A leucine on a short helix of the target, a bacterial chemotaxis phosphatase CheX-like domain-containing protein, lay within a largely nonpolar site assembled from helices, strands and loops. The starting design, a 78-residue minibinder, met this site with its first helix, the end of its second helix and the following loop. All structures and effects on binding described here came from prediction, not laboratory measurement.

Target sequence: MSQLLQNLKDVTSEIFESMLFLFIEPPQEEVGWNGTGIQSRVRVIGPQTFTVGITVPLALGCQMATNFLGSGDQELTLENVFDALKEVTNVIAGNFVNKLKTGAAYQVQIPEAQPVFLEYGSHRPIKGVMWFEVDGQLIELFIKNG

Starting design: SRRRMSPKKRKFLEELVELMGPAVIARLLRRRAESGGEDSAESLEEAIKREVRRNFGGFDEETIEELEELFIERIEEQ

Structure prediction before any mutation:
Amino acid sequence: MSQLLQNLKDVTSEIFESMLFLFIEPPQEEVGWNGTGIQSRVRVIGPQTFTVGITVPLALGCQMATNFLGSGDQELTLENVFDALKEVTNVIAGNFVNKLKTGAAYQVQIPEAQPVFLEYGSHRPIKGVMWFEVDGQLIELFIKNG
Amino acid sequence: SRRRMSPKKRKFLEELVELMGPAVIARLLRRRAESGGEDSAESLEEAIKREVRRNFGGFDEETIEELEELFIERIEEQ
């Protein structure tokens, strides 16, 4: 795993623990994902422009939003779920940029989130993509050019 | 023993069905077409339930059952 990816993983792990009380673990073998989820991503503009993001199963996204809001009495709405995931991604991106320590100016853009449907029909490696397990559920953590 | 679902949780699931429903229904229809009517004994209701469970893993059983009911209602209203 590259240092860039390791830094992204470390930041994400810290944020999941501190903001969400969730723990990122290495994925168990043969754990797949097929179904509904939410992808939240944010573009970072600077000397290199890149996008960082997470993709989570819908049920985990709901749990993340519940934990993020910090209230057992607050009822979820879809707006709250998307907003929570966007904020988590925004914080990850900001902390990731801080780890770059380049002195160069980076601007974290406004995050975006959308529903996704994932079907794994092949097991091909994808550059810049990492898989982790949170509470028995797979998540995707990624960085890509552009 | 069945737990009563709160009105706000039901509303959340209704919103979820409005957002995800068209895509889940499209996936259901593609799978049934690919089967070519091979499983003709299976009702549409049974196919909907299977598709919901395929797409909404990770929720508890009560939530899955409510999603099943909501998707069935949505399709029957068409």
């Amino acid at each position: 795993m590259s240092q860039l990816l390791q830094n992204l993983k470390d930041v994400t792990s810290e944020i999941f623990e501190s903001m969400l009380f969730l723990f990122i673990e290495p994925p168990q073998e043969e754990v797949g994902w097929n179904g509904t989820g939410i992808q939240s991503r944010v573009r970072v503009i600077g000397p290199q422009t890149f996008t960082v993001g997470i993709t989570v199963p819908l049920a985990l996204g709901c749990q993340m939003a519940t934990n993020f809001l910090g209230s057992g009495d607050q009822e979820l709405t879809l707006e709250n779920v998307f907003d929570a995931l966007k904020e988590v991604t925004n914080v990850i991106a900001g902390n990731f940029v801080n780890k770059l320590k380049t002195g160069a100016a980076y601007q974290v853009q406004i995050p975006e989130a959308q529903p996704v449907f994932l079907e794994y029909g092949s097991h091909r490696p994808i550059k810049g993509v990492m898989w982790f397990e949170v509470d028995g559920q797979l998540i995707e953590l990624f960085i890509k050019n552009g | 023993s069945r737990r009563r679902m709160s009105p706000k949780k039901r509303k959340f699931l209704e919103e979820l069905v409005e957002l995800m429903g068209p895509a889940v229904i499209a996936r259901l229809l593609r799978r049934r077409a690919e089967s070519g009517g091979e499983d003709s004994a299976e009702s549409l209701e049974e196919a909907i339930k299977r598709e919901v469970r395929r797409n909404f893993g990770g929720f508890d059983e009560e939530t899955i059952e409510e999603l099943e009911e909501l998707f069935i209602e949505r399709i029957e209203e068409q």

Each round mutated the binder and compared the variant with the parent sequence, the best design up to that point.

## Round 1: Phe12

With phenylalanine 12 changed to serine, predicted binding fell sharply. In the first helix, the ring had packed against the target's Cys62, Leu76, Thr77, Leu78 and Val81. The variant had no reliable bound structure, probably because a small polar side chain could not fill this greasy patch.

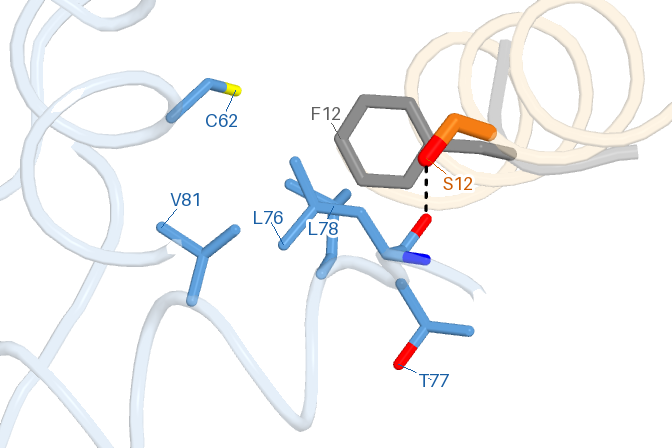
Phenylalanine 12 (old side chain, gray) to serine (new, orange), with target Cys62, Leu76, Thr77, Leu78 and Val81 (blue). Here and below, any dashes link polar atoms that lie close in one sampled model; some don't hold up in repeat predictions, and the text doesn't count them.

## Round 2: Lys49

Mutating lysine 49 to leucine left an equally good predicted binder, and the parent was kept. Neither side chain at this second-helix position touched the target consistently.

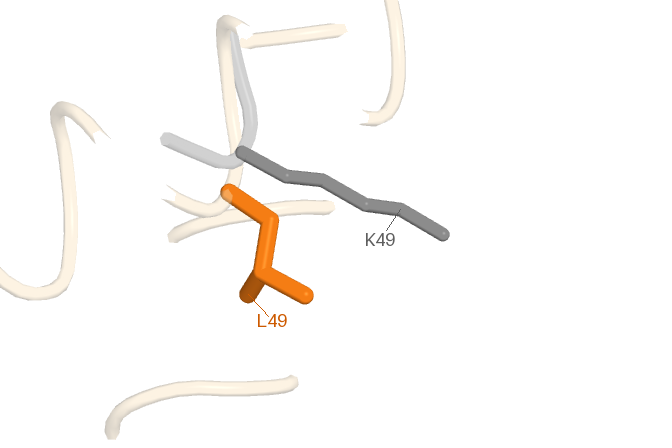
Lysine 49 to leucine, with no target residue near enough to draw.

## Round 3: Lys8 and Glu15

Lysine 8 to proline, together with glutamate 15 to tyrosine, appeared to impair modelled binding severely. Lys8 had rested on the target's Glu75, while Glu15 had packed against target Leu78 and hydrogen-bonded to its backbone. No dependable complex emerged. Proline may have distorted the first helix, or tyrosine may have fitted poorly.

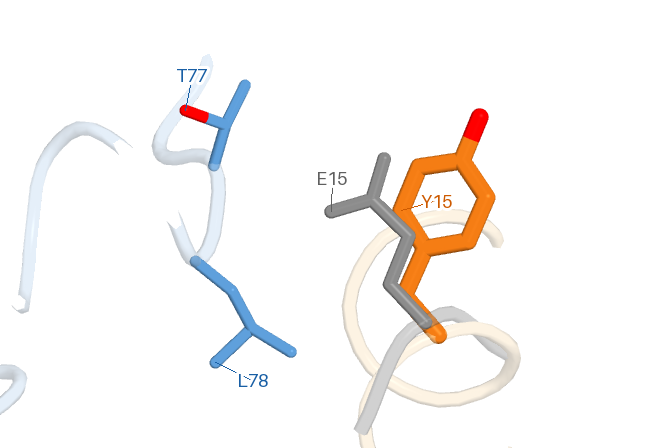
Glutamate 15 to tyrosine, beside target Thr77 and Leu78.

## Round 4: Glu15 and Leu19

The variant combining glutamate 15 to valine with leucine 19 to phenylalanine was set against the parent sequence, and its predicted binding was far inferior. Leu19, in the first helix, had lain against the target's Leu78, Phe82 and Pro115. The variant could not be placed confidently. Phenylalanine may have crowded that space, and valine could not supply the glutamate's hydrogen bond, but neither effect was isolated.

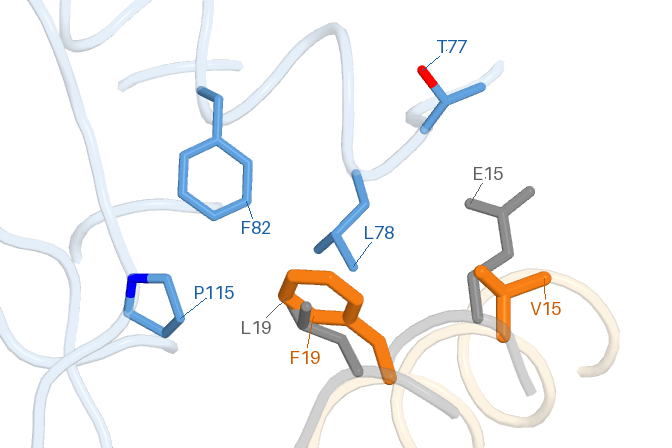
Glutamate 15 to valine and leucine 19 to phenylalanine, near target Thr77, Leu78, Phe82 and Pro115.

## Round 5: Leu19

For the leucine 19 to lysine variant, computed affinity held steady, and the parent was retained. Lysine lost the contact with target Pro115 but still packed on Leu78 and Phe82. Its flexible hydrocarbon stem presumably stood in for leucine while the charge reached water.

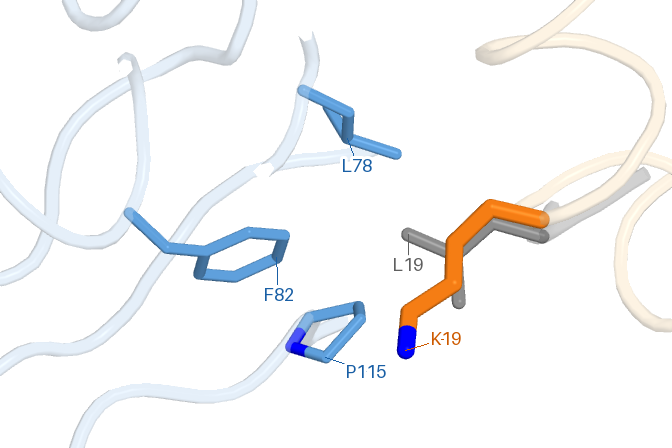
Leucine 19 to lysine, with target Leu78, Phe82 and Pro115.

## Round 6: Ala23

Changing alanine 23 to leucine made the binder less sticky toward the target in the model. This first-helix alanine had packed on target Phe117, which leucine only grazed, and binder Phe56 lost its contact with target Thr36. The larger side chain may have prevented a close approach.

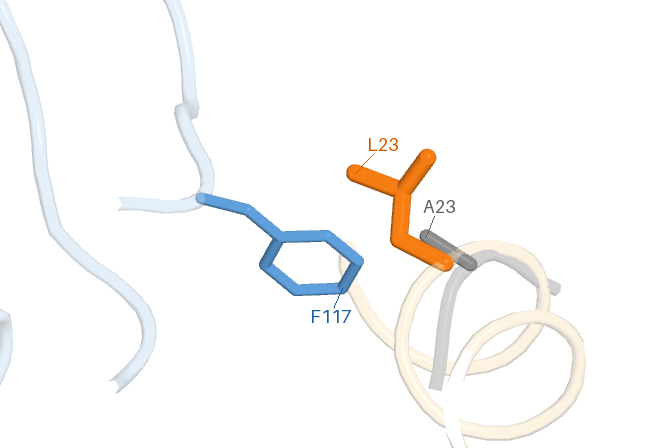
Alanine 23 to leucine, next to target Phe117.

## Round 7: Phe59

With phenylalanine 59 changed to tyrosine, predicted binding dropped steeply. This loop residue had covered the target's helical Leu58, Ala59 and Cys62, and the variant yielded no trustworthy complex. Only a hydroxyl had been added, suggesting that the patch lacked room or a polar partner for it.

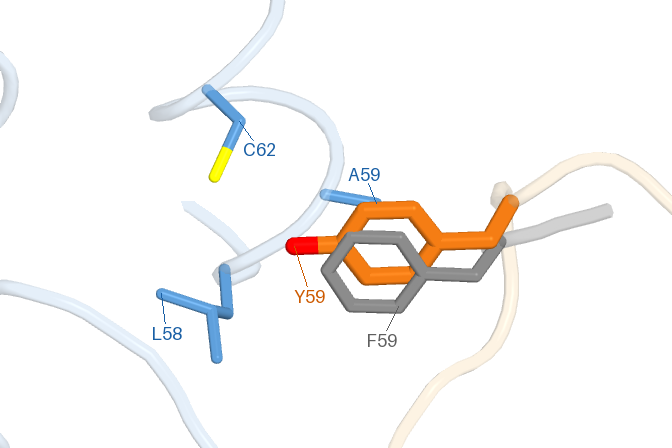
Phenylalanine 59 to tyrosine, with target Leu58, Ala59 and Cys62.

## Round 8: Leu19

Leucine 19 to isoleucine left a much weaker predicted binder. No reliable arrangement replaced the packing on target Leu78, Phe82 and Pro115. Since lysine had been tolerated, shape probably mattered more than hydrophobicity: isoleucine, unlike leucine and lysine, branches right beside the backbone.

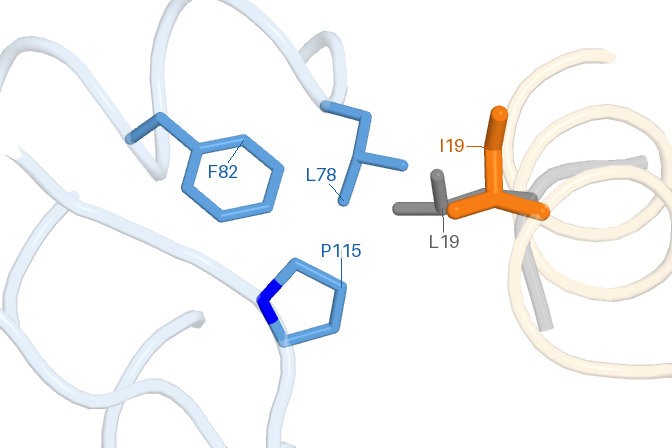
Leucine 19 to isoleucine, with target Leu78, Phe82 and Pro115.

## Round 9: Phe12 and Phe59

Phenylalanine 12 to threonine, paired with phenylalanine 59 to tryptophan, appeared to damage predicted binding greatly. Both original rings had touched target Cys62 and its surroundings, and the variant's placement was uncertain. Threonine was plausibly too small and tryptophan too large, although either alone might have caused the loss.

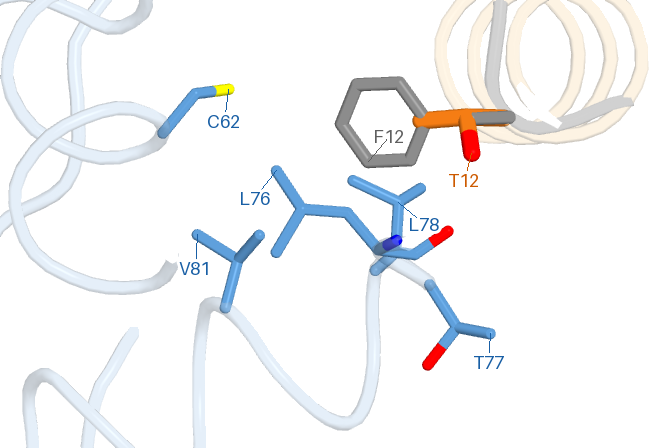
Phenylalanine 12 to threonine, overlaid on the parent's pose, with target Cys62, Leu76, Thr77, Leu78 and Val81.

## Round 10: Gly58

Compared with the parent sequence, the glycine 58 to valine variant was far inferior in computed binding. Glycine had only brushed the target's Ala59 and Gln137, so lost contacts hardly explained the lack of a convincing complex. The loop carrying binder Phe56 and Phe59 may have needed glycine's flexibility or small size.

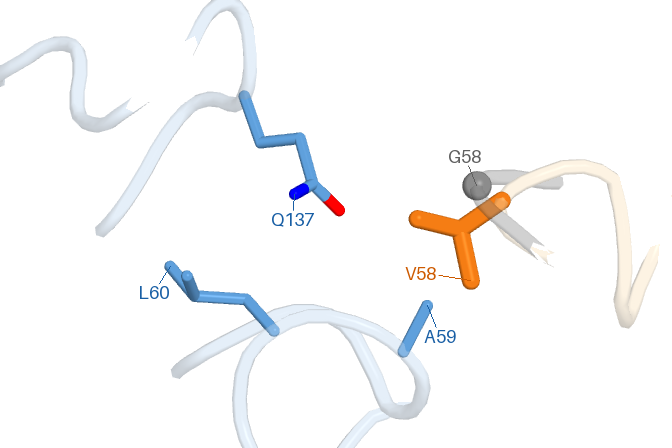
Glycine 58 to valine, overlaid on the parent's pose, near target Ala59, Leu60 and Gln137.

## Round 11: Glu15 and Phe59

For the variant with glutamate 15 to serine and phenylalanine 59 to aspartate, predicted affinity declined sharply. No bound structure was dependable. Aspartate would bring a charge against the target's nonpolar Leu58, Ala59 and Cys62, and serine might fall short of target Leu78; their separate costs were unknown.

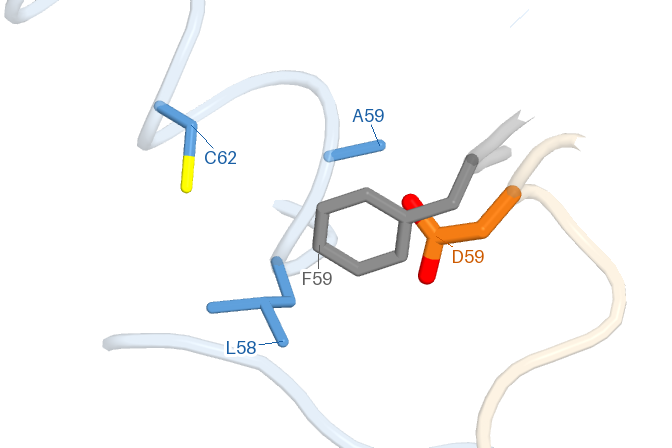
Phenylalanine 59 to aspartate, with target Leu58, Ala59 and Cys62.

## Round 12: Glu15

Glutamate 15 to phenylalanine rendered the modelled binder far less sticky. The packing and hydrogen bond at target Leu78 gave way to an unreliable complex. This single mutation suggested that a bulky nonpolar ring was ill suited to a spot beside exposed target backbone.

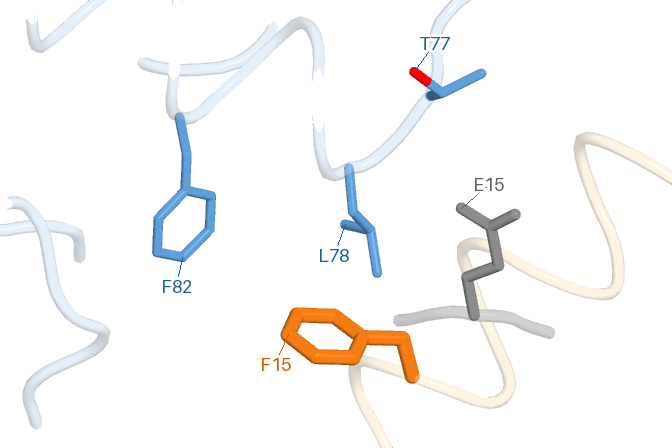
Glutamate 15 to phenylalanine, near target Thr77, Leu78 and Phe82.

## Round 13: Asn55

With asparagine 55 changed to alanine, predicted binding rose greatly, and this variant became the parent sequence. At the end of the second helix, the residue kept its backbone hydrogen bonds to the target's strand residue Thr36, while its packing shifted from Thr36 to target Phe117. Binder Met20 lost contact with target Leu58 and Pro115. A small, nonpolar, helix-favoring side chain may have seated the backbone better.

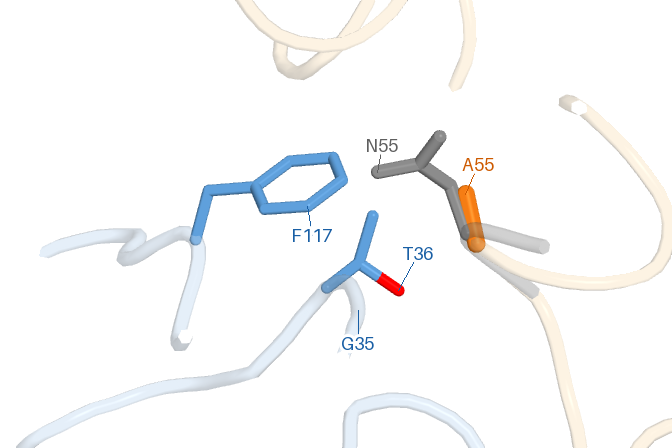
Asparagine 55 to alanine, with target Gly35, Thr36 and Phe117.

## Round 14: Phe56

Phenylalanine 56 to leucine left a far weaker binder in the prediction. The loop's ring had packed on target Thr36 and Leu58, whereas leucine only skimmed Leu58 and Ala59. Binder Phe12 and Leu16 also lost target Leu78, and Ala55 lost target Phe117, suggesting that the ring helped position the wider interface.

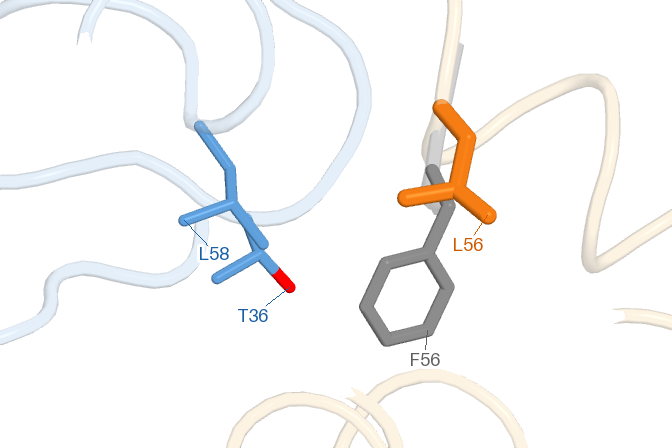
Phenylalanine 56 to leucine, with target Thr36 and Leu58.

## Round 15: Glu15 and Leu19

Glutamate 15 to arginine, combined with leucine 19 to proline, appeared to impair computed binding heavily. Both original residues had touched target Leu78, and the variant found no credible placement. Proline probably disrupted the first helix, though the charge reversal could also have contributed.

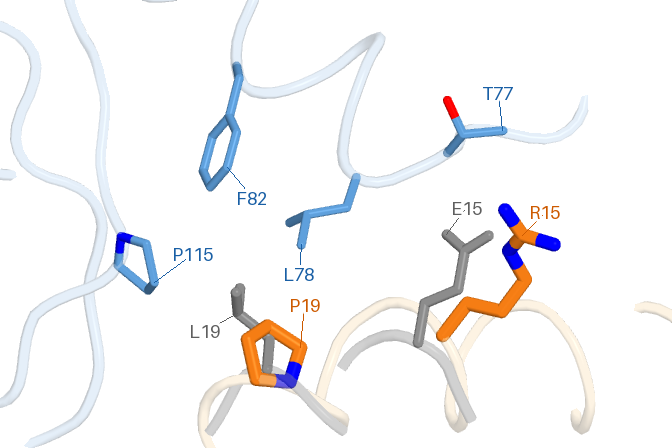
Glutamate 15 to arginine and leucine 19 to proline, near target Thr77, Leu78, Phe82 and Pro115.

## Round 16: Phe56

The phenylalanine 56 to serine variant proved inferior to the parent sequence in predicted binding. Serine made no lasting target contact. Binder Leu19 moved onto target Thr36 and Leu58, leaving Phe82; Met20 traded target Thr36 for Leu58; and Leu16 lost target Leu78. This repacking may have partly filled the vacancy, perhaps explaining why serine cost less than leucine.

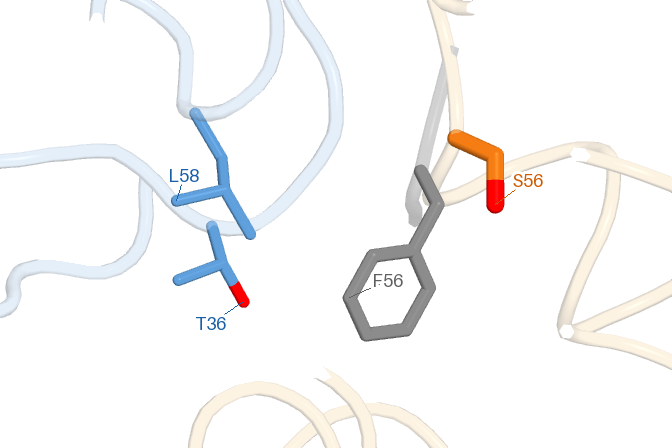
Phenylalanine 56 to serine, with target Thr36 and Leu58.

## Round 17: Met20 and Arg27

For the variant with methionine 20 to phenylalanine and arginine 27 to alanine, both in the first helix, predicted affinity improved, and it became the parent sequence. Met20 had packed only on target Thr36; phenylalanine also reached Leu58 and Pro115. Ala27 stayed against target Phe117 but gave up arginine's hydrogen bond to Asn34 and its packing and salt bridge with Glu119. Broader nonpolar packing may have outweighed those losses, but neither mutation was tested alone.

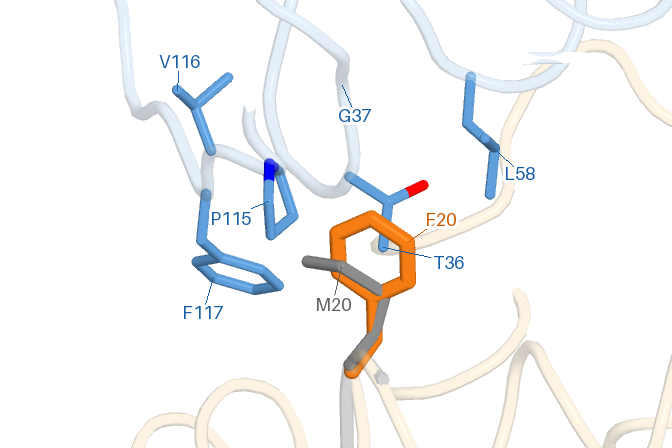
Methionine 20 to phenylalanine, with target Thr36, Gly37, Leu58, Pro115, Val116 and Phe117.

## Round 18: Lys11 and Glu15

Lysine 11 to arginine, with glutamate 15 to glutamine, rendered the modelled binder no more or less sticky, so the parent was kept. Neither residue at first-helix position 11 engaged the target steadily. Glutamine still packed on target Leu78 without the hydrogen bond, suggesting that a slender polar side chain mattered more than that bond or the charge.

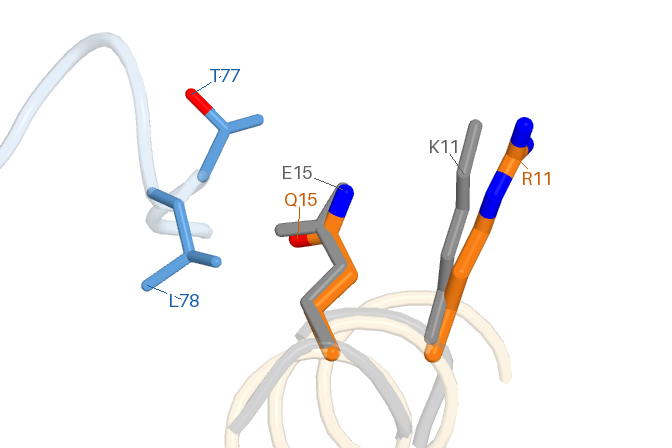
Lysine 11 to arginine and glutamate 15 to glutamine, with target Thr77 and Leu78.

## Round 19: Glu62

With glutamate 62 changed to aspartate, predicted binding stayed level, and the parent was retained. This third-helix position kept its charge and had no consistent target contact before or after.

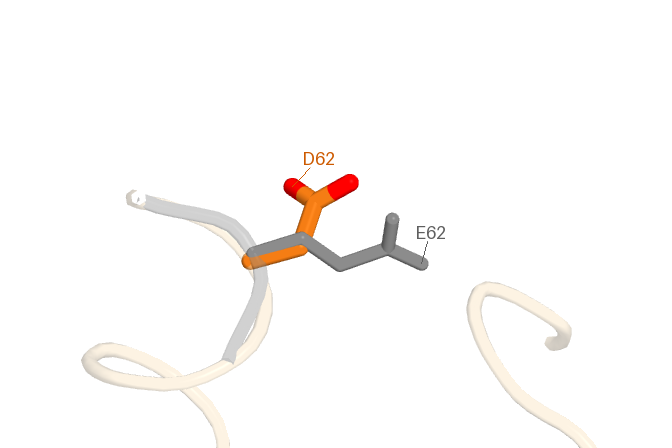
Glutamate 62 to aspartate, with no target residue near enough to draw.

## The final design and the target's preferences

The best design came from round 17 and carried asparagine 55 to alanine, methionine 20 to phenylalanine and arginine 27 to alanine. It was predicted to bind far better than the starting design, with a confidently modelled interface.

Final design: SRRRMSPKKRKFLEELVELFGPAVIAALLRRRAESGGEDSAESLEEAIKREVRRAFGGFDEETIEELEELFIERIEEQ

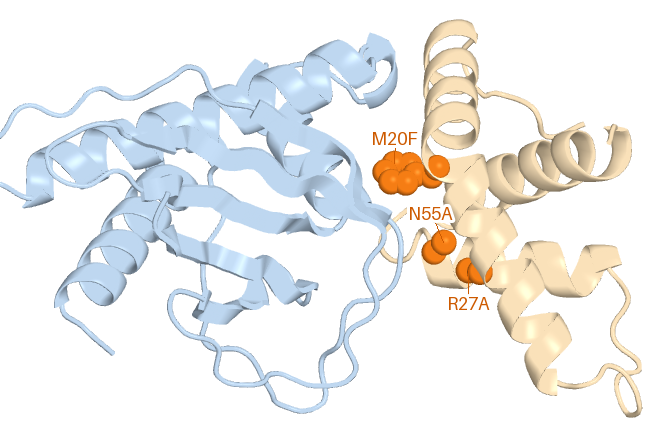
The final complex, with the target pale blue, the binder pale orange and side chains differing from the start as orange spheres.

The predictions favored phenylalanine at binder positions 12, 56 and 59, covering the target's nonpolar surface around Leu78, Leu58 and Cys62, supported by binder Leu16. They favored leucine or flexible lysine at 19, glutamate or glutamine at 15, and glycine at 58. Facing target Phe117, alanine was preferred at 23 and at 55, where the backbone hydrogen-bonded to target Thr36. Phe20 and Ala27 were favored as a pair, with binder Arg30 forming a salt bridge to target Glu119.

The predictions argued against shrinking the rings at 12 or 56, adding a hydroxyl at 59, placing isoleucine at 19 or phenylalanine at 15, and enlarging 23 or 58. Proline in the first helix was also suspect, though never tested alone. The mutations at positions 11, 49 and 62, which lacked steady contacts, offered no predicted gain.